# Editing a minibinder against a nuclear transport factor 2 family protein

An aspartate sits in a loop beside a surface rich in methionine and proline, a negative charge next to a largely greasy patch. It belongs to our target, a bacterial nuclear transport factor 2 family protein.

Target sequence: MNSKIVEEFFGHMSSGNIDGALSLLHEDHVGHDMGTGAVMKGLEENRADMENWTNTFSKMKVEALNHIESGNTVVTELKMTGVNTGDLQQPDGSKIPATGKSVEMNACQVAEFENGKMTKSTQYYNMMTMMAQLGLMPE

Starting minibinder, 64 residues: GMTRKEELVEEARRLAKEAVKKHGKKEPQLKGIFTAYINSLAPQGTEEEIEELIEKIKKQIAKN

Predicted structure:
């Protein structure tokens, strides 16, 4: 049941429907991006993070490969693809100009639910692999 | 005090600032690239991975 909500969330992110994705989050949702170390508290910060992803990557698709659901927790193995057509915004205000290159990333999401709303999510993925795919490796 | 890993992350940030100060005008995306790598390794990286990043930053500083 909660895994269906995760599928709906991925569908919204894949279509750029930020409002739809936000509607599935608890108002006090805390997101943890383990690739960048970012923590997003509440709907405003999580909206900004979703906008950053969808602005950075055109044709972004998030595909669930497998769900493991236990109680109020859903673990999802996923694949994300997209094209880097937007500048990469960093938390310190620096940015990297768009590269035009494609990404294909595997990740794992751990989502916690309360009454059909996501209260916490953590995404695990290898940002160094993404940077390498974009041609942004230090020599 | 700080853990070994936390010390390595702080050292990487310091060296990245030095590299950007030296080369940032000619390589304007350098700050963003080092920021992304350091922020990625801080929560999930091993000491060895951070040490490898430090060596790459030092090579950047050493460039003419």
């Amino acid at each position: 049941m909660n895994s269906k909500i995760v599928e709906e969330f991925f569908g919204h992110m894949s279509s750029g429907n930020i409002d739809g994705a936000l509607s599935l989050l608890h108002e006090d949702h805390v997101g943890h991006d383990m690739g960048t170390g970012a923590v997003m508290k509440g709907l405003e910060e999580n909206r900004a993070d979703m906008e950053n992803w969808t602005n950075t990557f055109s044709k972004m698709k998030v595909e669930a490969l497998n769900h493991i659901e236990s109680g109020n927790t859903v673990v999802t193995e996923l694949k994300m693809t997209g094209v880097n057509t937007g500048d990469l915004q960093q938390p310190d205000g620096s940015k990297i100009p768009a590269t035009g290159k494609s990404v294909e990333m595997n990740a794992c999401q751990v989502a916690e639910f309360e009454n059909g709303k996501m209260t916490k999510s953590t995404q695990y993925y290898n940002m160094m692999t993404m940077m390498a795919q974009l041609g942004l490796m230090p020599e | 005090g700080m853990t070994r890993k936390e010390e390595l992350v702080e050292e990487a940030r310091r060296l990245a600032k030095e590299a950007v100060k030296k080369h940032g005008k000619k390589e304007p995306q350098l700050k963003g690239i080092f920021t992304a790598y350091i922020n990625s390794l801080a929560p999930q990286g091993t000491e060895e991975e951070i040490e490898e990043l430090i060596e790459k930053i030092k090579k950047q500083i050493a460039k003419n």

Every structure and every edit's effect here comes from computational prediction, not measurement. The starting design has no reliably predicted position on the target, so its contacts are unknown.

## Mutant 1: N39E

Problem: N39E puts a negative charge on the binder's helix 2. What consequence does it have for binding?

Solution: Essentially none is predicted. The binder's position stays uncertain, and the start remains the best design so far.

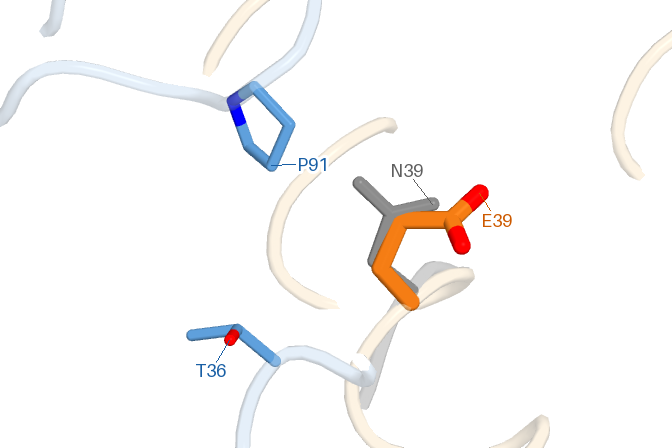
N39E near target T36 and P91, with the old side chain gray, the new one orange and target residues blue. These views use one predicted model apiece and draw its polar contacts as dashes; a bond that most other predictions lack is treated as absent in the text.

## Mutant 2: T35F

Problem: T35F swaps a small polar side chain on helix 2 for an aromatic ring. Would you expect it to help engagement?

Solution: No, it is predicted to hinder engagement. There are no trustworthy contacts to explain why.

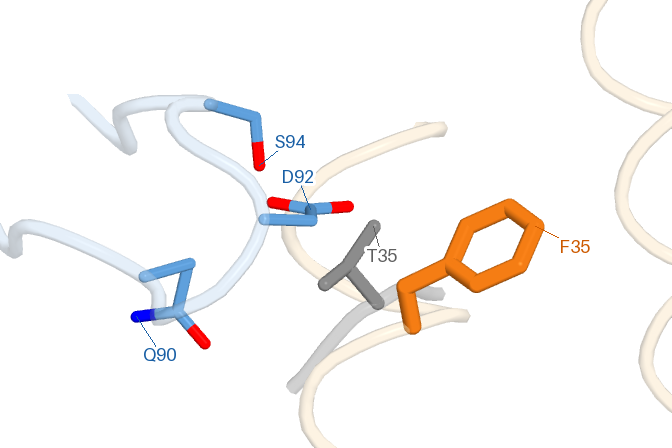
T35F with target Q90, D92 and S94.

## Mutant 3: Q44G

Problem: Q44G removes a side chain from helix 2. Does the binder bind more or less avidly afterward?

Solution: Apparently neither; predicted binding looks about the same, and the placement is still unresolved. Q44 stays.

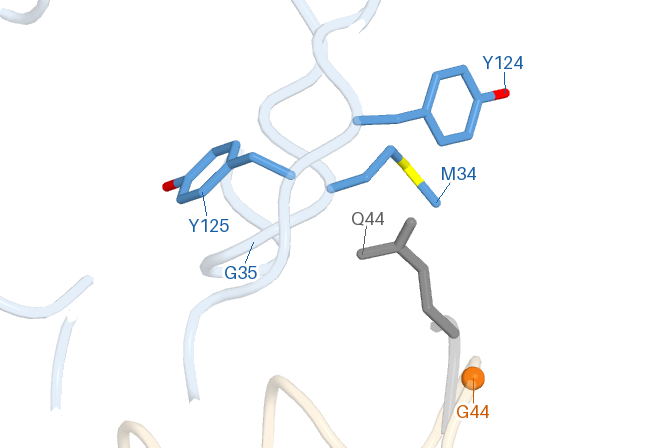
Q44G with target M34, G35, Y124 and Y125.

## Mutant 4: G32Q

Problem: G32Q replaces a helix 2 glycine with glutamine. Does that make a better binder?

Solution: No, a worse one is predicted. Glutamine usually suits helices better, but without a dependable complex the cause is unclear.

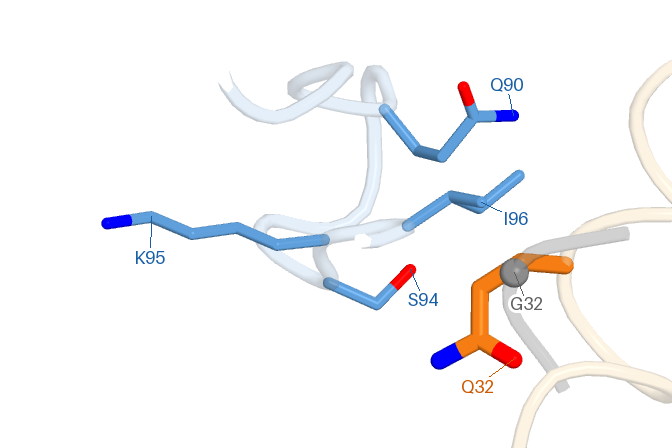
G32Q with target Q90, S94, K95 and I96.

## Mutant 5: I33M and T35H

Problem: I33M and T35H bring a flexible methionine and an imidazole ring to helix 2. What are they likely to do to binding?

Solution: Likely diminish it, the prediction says. The binder remains unplaced, and neither edit can be singled out.

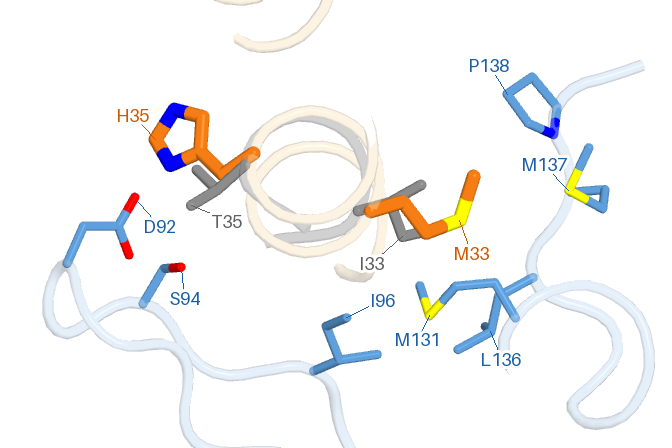
I33M and T35H with target residues including D92, I96 and M131.

## Mutant 6: F34Y

Problem: F34Y adds a hydroxyl to a ring on helix 2. What does this mean for binding?

Solution: Computed binding is about unchanged. Y34 just grazes target P138, and the edit is set aside.

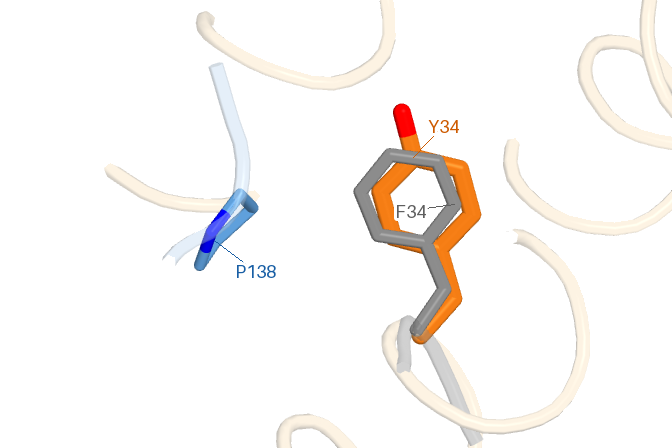
F34Y with target P138.

## Mutant 7: E49Y

Problem: E49Y trades an acid on helix 3 for an aromatic ring. Should it help the binder engage?

Solution: No, it is expected to hinder engagement. The modelled arrangement is too uncertain to offer a reason.

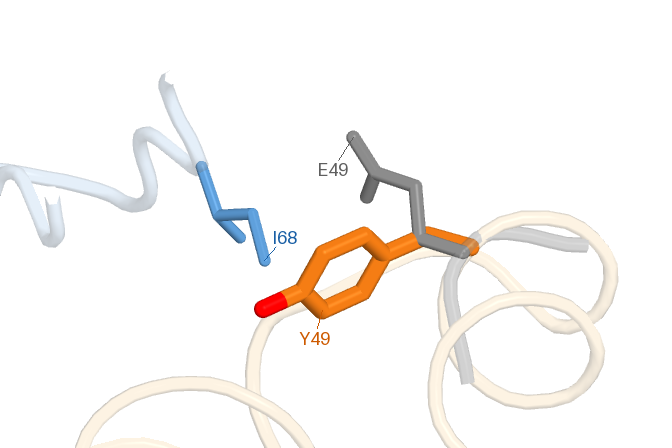
E49Y with target I68, the old binder overlaid on the new pose.

## Mutant 8: S40D and Q44R

Problem: S40D and Q44R set opposite charges about a turn apart on helix 2. Is binding more or less avid?

Solution: Less avid, the prediction suggests. No reliable interface emerges, and either edit could be responsible.

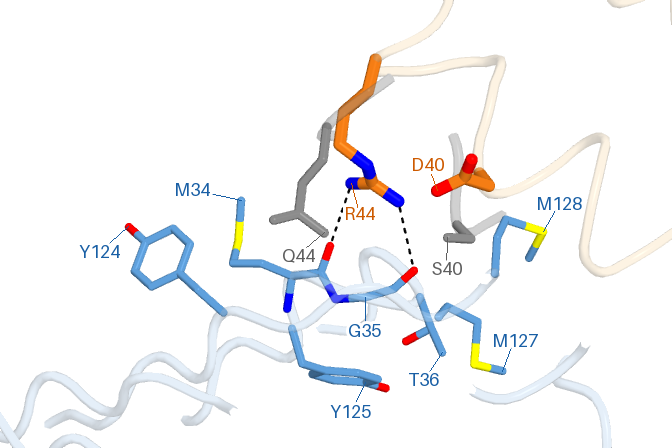
S40D and Q44R with target residues including G35, Y125 and M127.

## Mutant 9: K31R and P43V

Problem: On helix 2, K31R exchanges one positive side chain for another, and P43V replaces proline with valine. Do they make a better binder?

Solution: Yes, a far better one is predicted, with a defined interface. R31 forms a salt bridge with target D92, hydrogen-bonds to its backbone and rests against target S94. V43 lies against target G37.

Arginine's broad guanidinium group may suit that acidic loop, while removing proline may steady the helix. Their contributions cannot be separated here. Both carry forward in the best design so far.

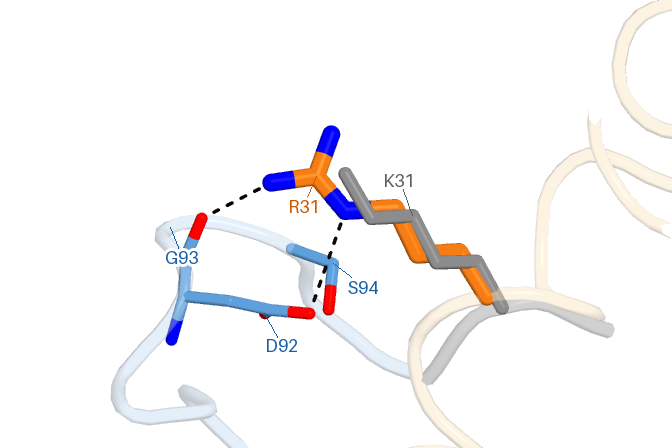
K31R with target D92, G93 and S94.

## Mutant 10: F34Y

Problem: In this new background, binder F34 sits against target P138. What is F34Y likely to do now?

Solution: Likely enhance binding, by the prediction, so it is kept. Y34 only brushes P138, which leaves the gain unexplained. The same edit was neutral earlier, so its value appears to depend on the surrounding design.

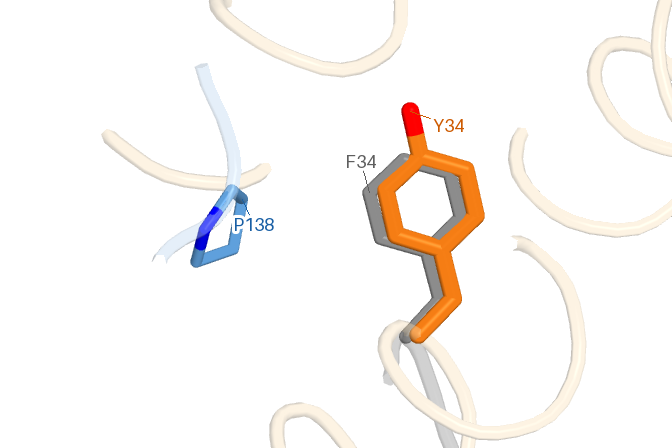
F34Y beside target P138.

## Mutant 11: R31T and L41F

Problem: On helix 2, R31T shortens the residue holding target D92 and S94, while L41F enlarges one touching target M128. What follows for binding?

Solution: Predicted binding becomes weaker. T31 still meets S94 and F41 still meets M128, but position 31 loses its bonds to D92. Binder I33 shifts from target I96 to L136 and P138, and binder Q44 loses its hydrogen bond to the target's M127 backbone. The missing salt bridge is a plausible cause, though the bulkier F41 may contribute.

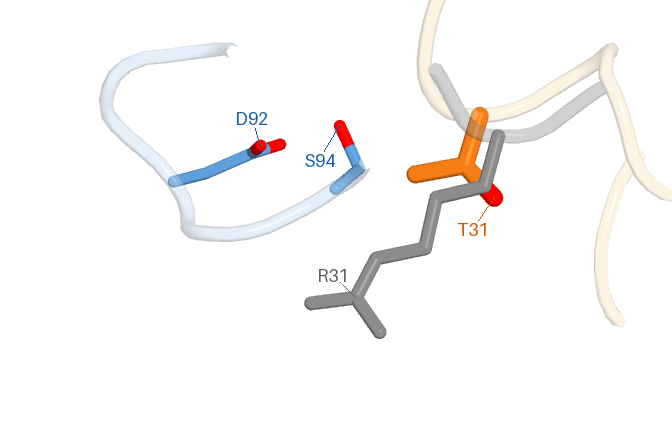
R31T with target D92 and S94.

## Mutant 12: Y37L

Problem: Y37, on helix 2, touches target M128, M131, L136, M137 and P138, and hydrogen-bonds to the L136 backbone. Would you expect Y37L to help?

Solution: Yes, it is predicted to help, and it joins the best design so far. L37 keeps those neighbors except L136, while binder L53 loses touch with target P138. A compact aliphatic side chain may fit among the methionines well enough to outweigh the lost hydrogen bond.

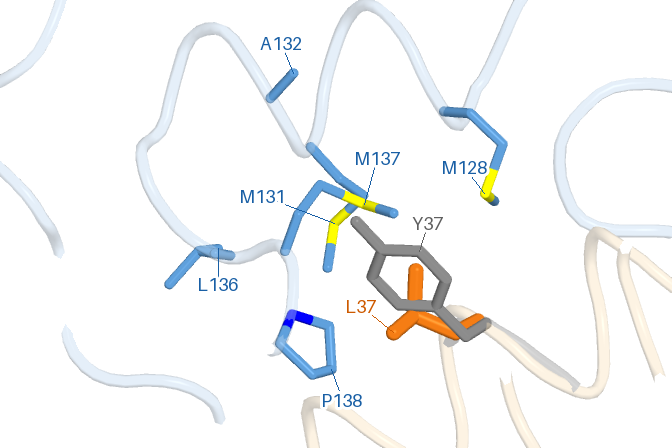
Y37L with target M128, M131, A132, L136, M137 and P138.

## Mutant 13: Q29K

Problem: Q29, on helix 2, only skims target K95, I96 and P97. After Q29K, does the binder bind more or less avidly?

Solution: Apparently neither; modelled binding looks unchanged. K29 leans on target P97, probably too peripheral a contact to matter. Q29 stays.

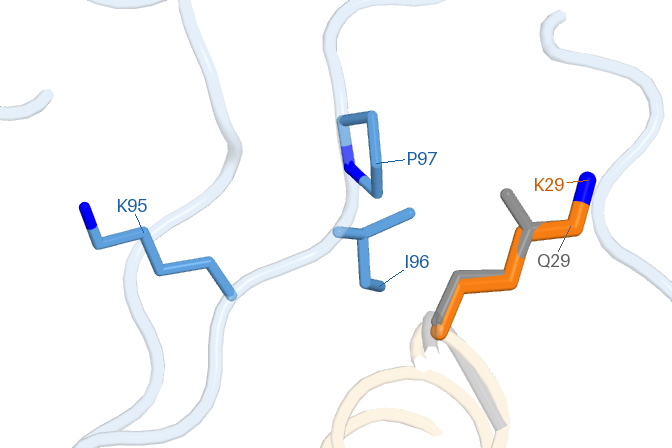
Q29K with target K95, I96 and P97.

## Mutant 14: S40Q

Problem: S40, on helix 2, hydrogen-bonds to the target's G35 backbone and nestles against its M127. Does S40Q make a better binder?

Solution: No, a far worse one is predicted. Q40 touches target G35, M127 and M128, and its hydrogen bond moves to the M127 backbone. Binder Q44 loses its own bond there. New packing, of Q44 on target M34 and binder I33 on target M131 and P138, does not compensate. The longer side chain probably crowds a spot sized for serine.

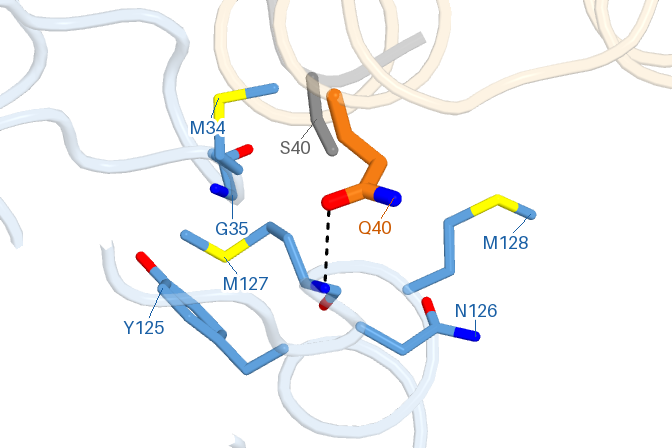
S40Q with target M34, G35, Y125, N126, M127 and M128.

## Mutant 15: I33F

Problem: I33, on helix 2, rests against target I96. What is I33F likely to do to binding?

Solution: Likely diminish it sharply; the prediction no longer places the binder reliably. The rigid ring may not fit where branched isoleucine does, though no contacts are available to confirm this.

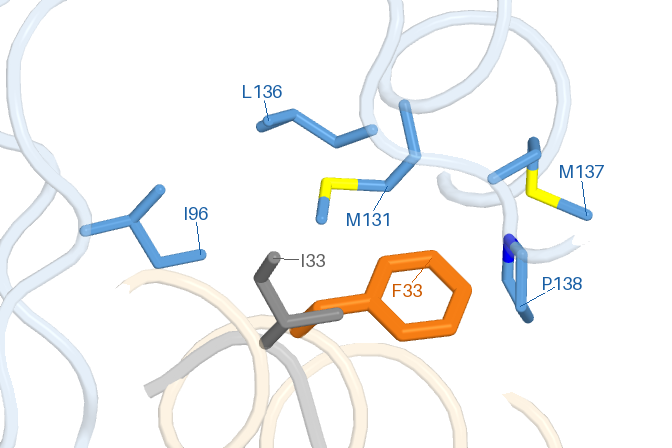
I33F with target I96, M131, L136, M137 and P138.

## Mutant 16: V43N

Problem: V43, on helix 2, lies against target G37. What consequence does the polar swap V43N have?

Solution: Binding is predicted to weaken. N43 still touches G37 and adds a hydrogen bond to the target's M34 backbone, but binder Q44 loses its bonds to the backbone of target Y125 and M127. The new bond may come at its neighbor's expense.

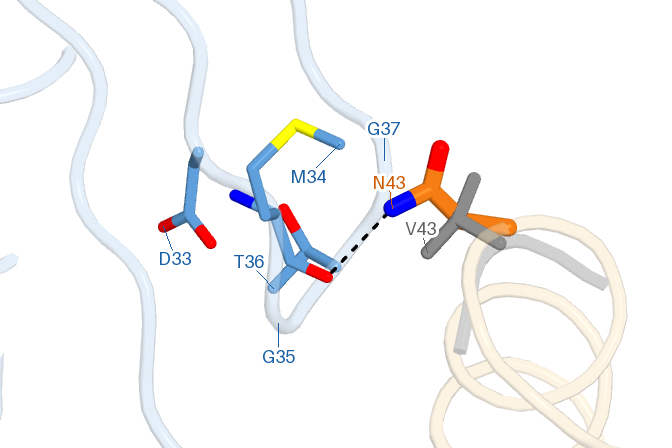
V43N with target D33, M34, G35, T36 and G37.

## The final design: K31R, F34Y, Y37L and P43V

Mutant 12 is the overall best, with a confidently modelled interface and far better predicted binding than the start.

Final sequence: GMTRKEELVEEARRLAKEAVKKHGKKEPQLRGIYTALINSLAVQGTEEEIEELIEKIKKQIAKN

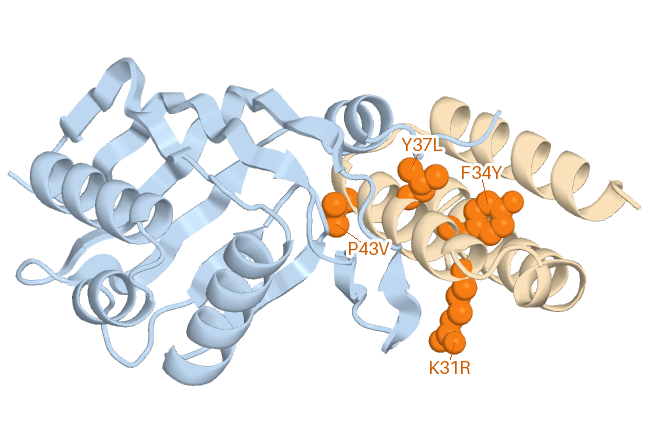
The final complex, with the target pale blue, the binder pale orange and the changed side chains as orange spheres.

## What this target wants

The predictions favor a binder whose helix 2 carries the interface, with a nonpolar middle and polar contacts toward each end. At one end, arginine at binder position 31 pairs with target D92, supported by a hydrogen bond from binder T35. In the middle, aliphatic side chains suit the surface: binder I33 meets target I96, A36 meets target M131, L41 meets target M128, and L37 sits among the target's methionines.

At the other end, the small binder S40 bonds to the target's G35 backbone, V43 covers target G37, and Q44 bonds to the backbone of target M34, Y125 and M127. From helix 3, K56 reaches target P138 and E139. Tyrosine is favored at binder position 34, for reasons the contacts do not reveal.

The predictions argue against extra bulk at binder positions 33 and 40, asparagine at 43, and R31T combined with L41F. Above all, they favor a good fit over a new hydrogen bond that displaces existing ones.